Interviewer: What surface does this antibody Fv cover on its target, a DUF7668 domain-containing protein from Myxococcota?

The target sequence is: MDVKLMGQVRRLIEDLAAGRYAAIAADGRAGRLTEAELRTAVEQYGRTLVPMPSDGERLVAIHEQTSQPDAVTLDVPLWTREEGRSDLTLSVTAIKQGEAYTVEVDDLHVL

The starting heavy and light chains are: VH: QVQLVQSGAELKKPGASVKLSCKASGYTFTGDVISWVKQATGQGLEWIGEIYFSSGETYYNEKFKGRATLTADKSTSTAYMELRSLRSEDSAVYFCARLIILSHYFIWGTGTTVTVSS VL: DIQMTQSPSSLSASVGDRVTITCKASDHLHRRLAWYQQKPGQAPRLLISGASRLQTGVPSRFSGSGTGKDYTLTISSLQPEDFATYYCQQLQGKSKTFGGGTKVEIK

Designer: It covers a helix face from Ala36 to Tyr45, a strand from Asp106 to His109, and loop residues including Arg32 and Val110. Numbering is sequential along each chain. All structures and binding outcomes here come from computation, not measurement.

Interviewer: What does light L29I do in CDR-L1?

Designer: It makes no real difference in silico and is not kept. Neither leucine nor its isomer holds a contact with the target.

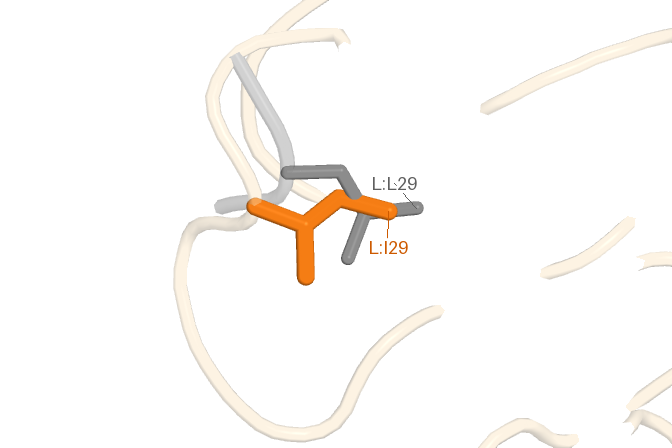
Light L29I, with the old side chain gray and the new one orange; target residues, blue in other close-ups, are too distant to appear. Here and below, any dashes link polar atoms that lie close in one sampled model; the text goes by what most predictions agree on, which may be fewer bonds.

Interviewer: And heavy F29Y with heavy R98D?

Designer: This mutant underperforms the start in silico. Heavy position 29 stays off the target, while heavy Asp98 loses the arginine's faint touch on target Gln44. Reversing a charge at the base of CDR-H3 may disturb the loop, but neither swap is isolated.

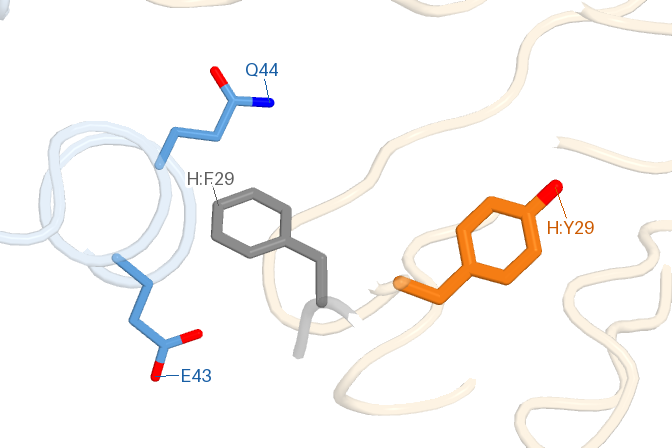
Heavy F29Y, with target Glu43 and Gln44.

Interviewer: What about heavy T30I plus light K94N?

Designer: By the model, it is far less likely to bind. Heavy Ile30 gains packing against target Glu43, but light Asn94 only grazes target Thr34, where lysine formed a salt bridge with target Glu37. Heavy Leu102 also lets go of target Val110. Those losses plausibly outweigh the added packing.

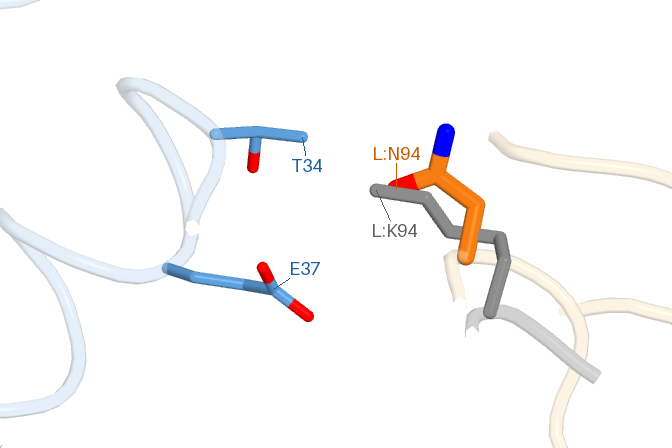
Light K94N, with target Thr34 and Glu37.

Interviewer: How does heavy I101Y fare in CDR-H3?

Designer: It performs about like the start in silico. Tyrosine still rests against target Glu37, Thr40 and Ala41, and its backbone still bonds to Gln44. Hydrogen bonds elsewhere disappear, but so does a close approach between like charges, perhaps an even trade.

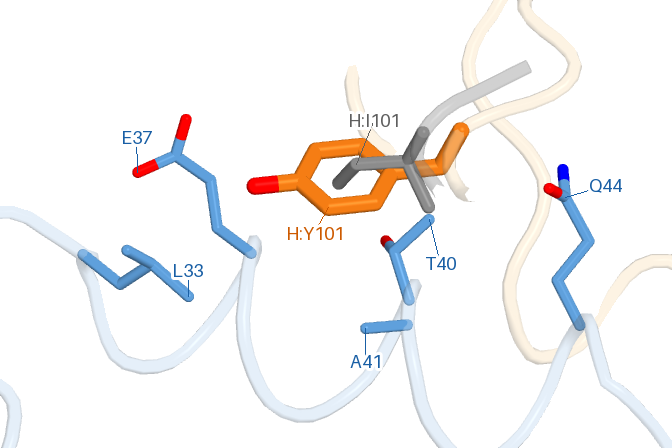
Heavy I101Y, with target Glu37, Thr40, Ala41 and Gln44.

Interviewer: And light L91Q?

Designer: The model finds it about as likely to bind, so the start remains the best design so far. Either side chain merely brushes target Arg32.

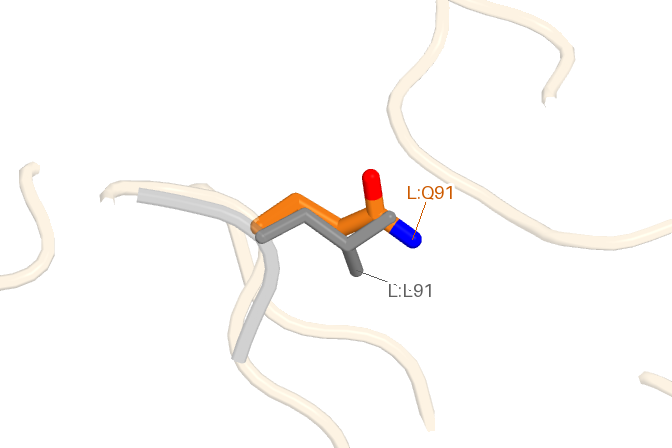
Light L91Q, with no target residue near enough to draw.

Interviewer: What happens with heavy L102F and light Q92E?

Designer: The mutant outperforms the start in silico, and both swaps carry forward. Light Gln92 bonded to target Arg32 through its backbone, whereas glutamate forms a salt bridge with it. Heavy Phe102 keeps target Tyr45 and the backbone bond to Val110, trading Ala41, Leu88, Leu108 and His109 for Gln44. Heavy Asp32 and light Arg53 gain hydrogen bonds to target Gln44 and Val110, respectively. Charge pairing, aromatic packing or both could be responsible.

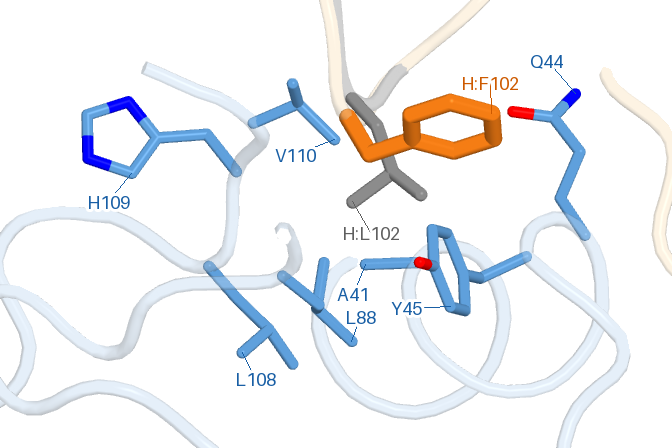
Heavy L102F, with target residues including Gln44, Tyr45 and Val110.

Interviewer: From there, what does heavy H104Q do?

Designer: It underperforms the best design so far in silico. Histidine hydrogen-bonds to target Asp107, while glutamine finds no lasting partner. The ring probably positions its donor better than a flexible amide can.

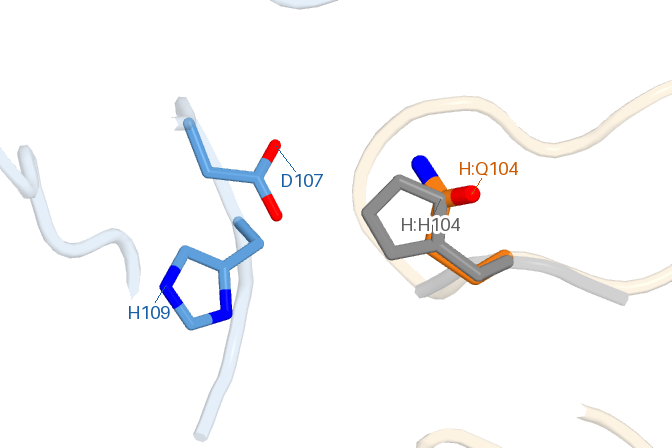
Heavy H104Q, with target Asp107 and His109.

Interviewer: Suppose heavy F102L comes with light H30Y?

Designer: Binding becomes less likely, by the model. Leucine recovers its earlier packing but lacks the backbone bond to target Val110, and light Arg53 loses its bond there too. Light Tyr30 lies against target Arg32 without histidine's hydrogen bond. Either swap could carry the cost.

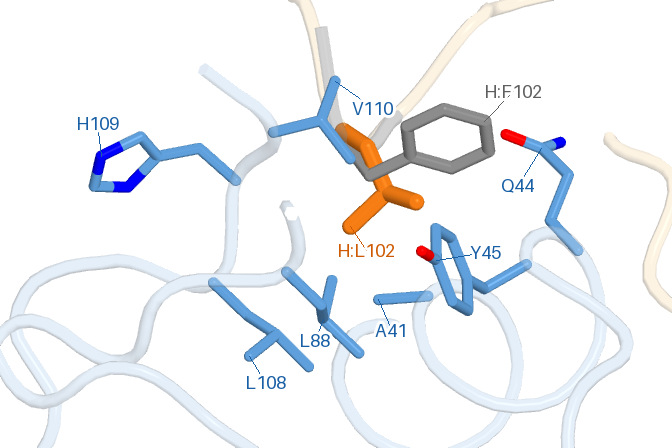
Heavy F102L, with target residues including Tyr45, Leu88 and Val110.

Interviewer: And heavy T30I with light R32Y?

Designer: They come out about level in silico and are not kept. Heavy position 30 only skims target Glu43 either way. Light Tyr32 gives up a salt bridge to target Asp107, but hydrogen-bonds to Asp107 and His109 and removes a positive charge near target Arg32, which may compensate.

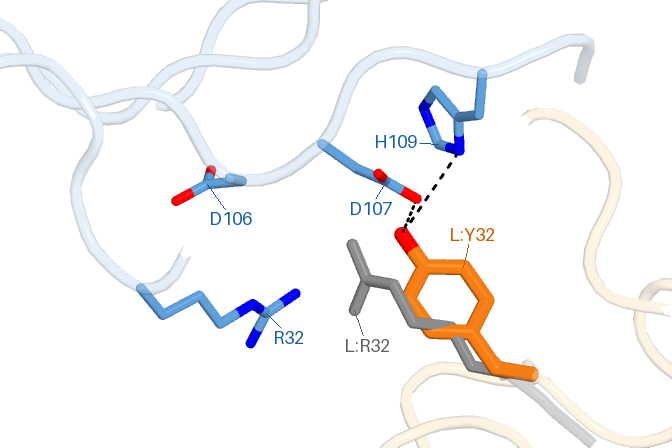
Light R32Y, with target Arg32, Asp106, Asp107 and His109.

Interviewer: What of heavy Y52H with light H30Y?

Designer: This pair underperforms in silico. In CDR-H2, Tyr52 covers target Ala36, Glu37 and Thr40; histidine packs only against Ala36, though it hydrogen-bonds to Thr40. Light Tyr30 again lacks the bond to target Arg32, so the cause may lie in either chain.

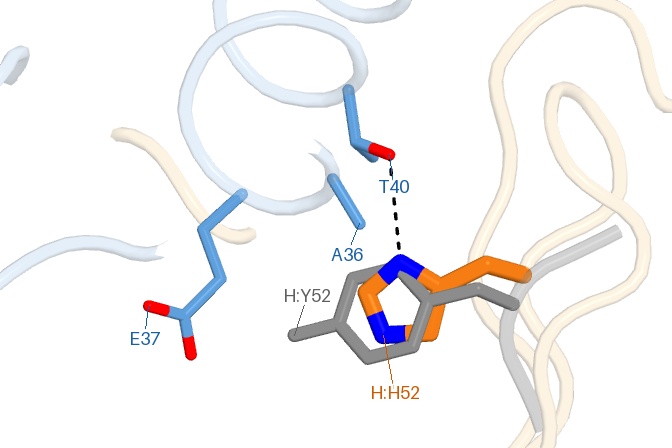
Heavy Y52H, with target Ala36, Glu37 and Thr40.

Interviewer: How about heavy E57G?

Designer: It is far less likely to bind, by the model, which cannot place the antibody reliably. The glutamate hardly reaches target Ala36, so contacts don't explain this. Glycine might loosen CDR-H2.

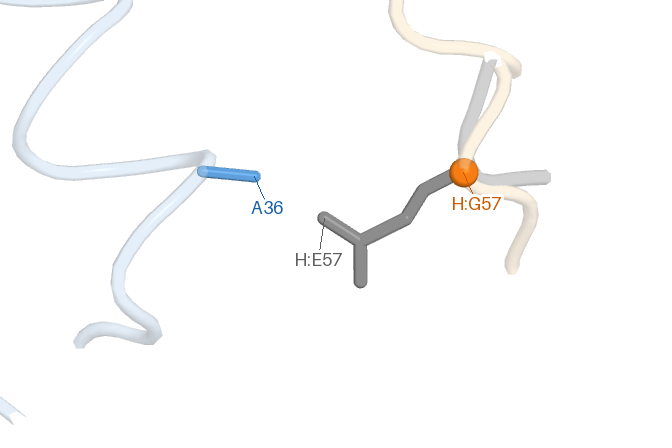
Heavy E57G, with target Ala36.

Interviewer: And heavy G31T together with heavy I100N?

Designer: That mutant underperforms badly in silico, with no dependable bound arrangement. Both original residues lightly touch target Gln44, and the glycine also skirts Thr40 and Glu43. Threonine might crowd the helix, or asparagine might unsettle CDR-H3.

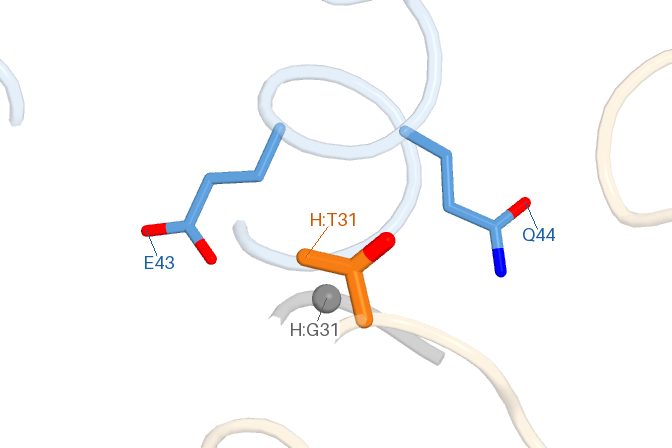
Heavy G31T, with target Glu43 and Gln44.

Interviewer: What does heavy Y52K give?

Designer: A mutant far less likely to bind, by the model, and an uncertain placement. Although target Glu37 is nearby, a flexible, positive side chain apparently cannot replace a ring lying against the helix.

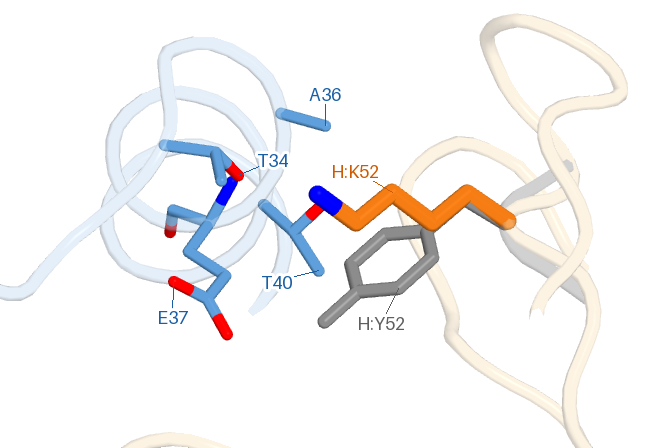
Heavy Y52K laid onto the earlier design's pose, with target Thr34, Ala36, Glu37 and Thr40.

Interviewer: And heavy Y52F?

Designer: It outperforms the best design so far in silico and is carried forward. Phenylalanine keeps the packing against target Ala36, Glu37 and Thr40, while light Glu92 adds a backbone hydrogen bond to target Arg32. Considering histidine and lysine too, this spot seems to prefer a nonpolar ring, with no need for the hydroxyl.

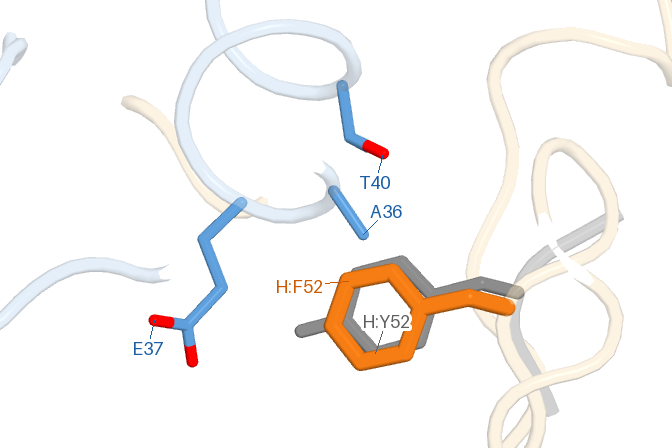
Heavy Y52F, with target Ala36, Glu37 and Thr40.

Interviewer: What follows from heavy I100Y?

Designer: It underperforms by a wide margin in silico. Either residue only grazes target Gln44, but heavy Asp32 and Phe102 lose their contacts with that glutamine, and Phe102 loses its backbone bond to target Val110. The larger ring probably shifts the loop.

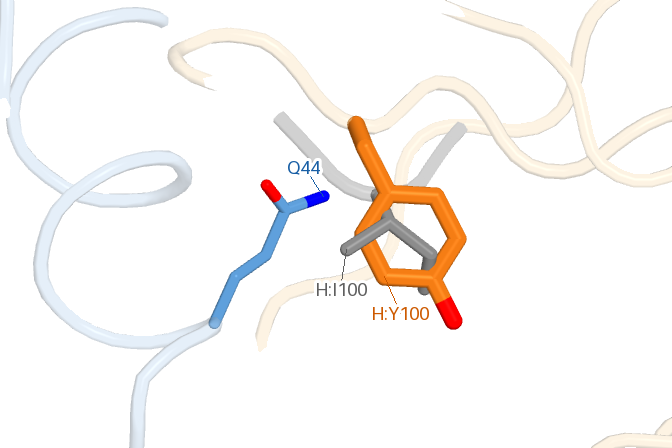
Heavy I100Y, with target Gln44.

Interviewer: How do heavy L99F and light R53M fare?

Designer: The model rates binding about equally likely, and neither is kept. Heavy position 99 bonds to target Gln44 through its backbone, which phenylalanine preserves. Light Met53 drops arginine's bond to the target Val110 backbone and just brushes Leu111, suggesting that bond is dispensable here.

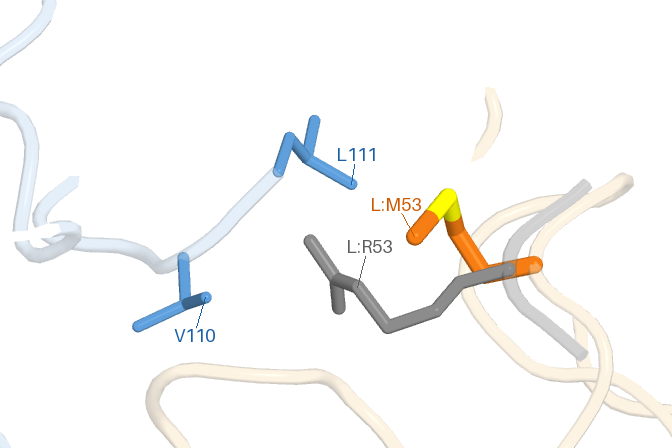
Light R53M, with target Val110 and Leu111.

Interviewer: And heavy S54E with heavy I100R?

Designer: By the model, this mutant is much less likely to bind, and no trustworthy complex emerges. The serine had only glancing contact with target Ala36, Arg39 and Thr40, as did the isoleucine with Gln44. Larger, charged replacements may fit poorly, but the contacts don't settle why.

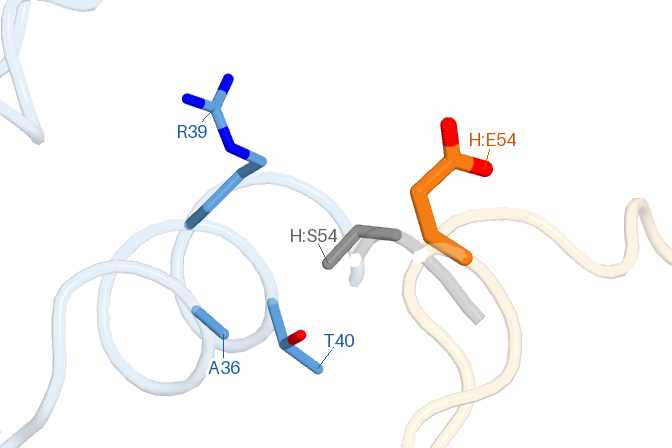
Heavy S54E, with target Ala36, Arg39 and Thr40.

Interviewer: Which design is best overall?

Designer: The one carrying heavy Y52F, heavy L102F and light Q92E. It far outperforms the start in silico, with a confidently predicted interface.

Its sequence is: VH: QVQLVQSGAELKKPGASVKLSCKASGYTFTGDVISWVKQATGQGLEWIGEIFFSSGETYYNEKFKGRATLTADKSTSTAYMELRSLRSEDSAVYFCARLIIFSHYFIWGTGTTVTVSS VL: DIQMTQSPSSLSASVGDRVTITCKASDHLHRRLAWYQQKPGQAPRLLISGASRLQTGVPSRFSGSGTGKDYTLTISSLQPEDFATYYCQQLEGKSKTFGGGTKVEIK

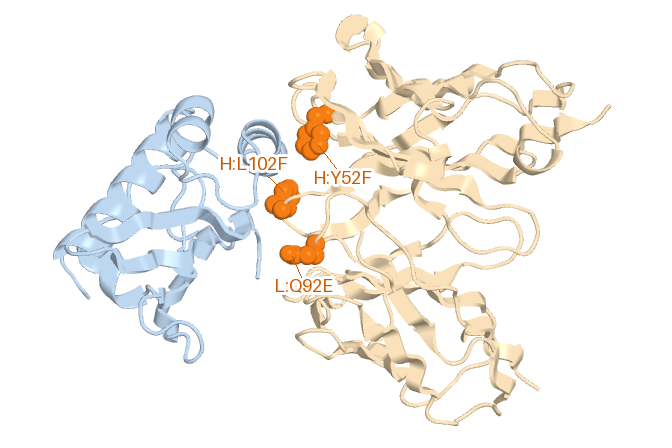
The final complex, with the target pale blue, the binder pale orange and the side chains that differ from the start as orange spheres.

Interviewer: So what does this target want from a binder?

Designer: The predictions favor nonpolar cover on the target helix from heavy Val33, Phe52, Ile101 and Phe102, with tyrosine tolerated at 101. Hydrogen bonds anchor that patch: heavy Asp32 and the backbones of heavy Leu99 and Ile101 engage target Gln44, while heavy Phe102 pairs backbones with target Val110.

Around it, they favor complementary partners for the target's charges: light Glu92 for Arg32, light Lys94 for Glu37, and heavy His104 plus light Arg32 for Asp107. Of the retained swaps, only heavy Y52F shows its predicted benefit alone.

They argue against lysine at heavy 52, glycine at heavy 57 and glutamine at heavy 104. They also favor leaving heavy Ile100 in place. It scarcely meets the target, yet every mutant that changes it, alone or with another swap, falls far behind in silico.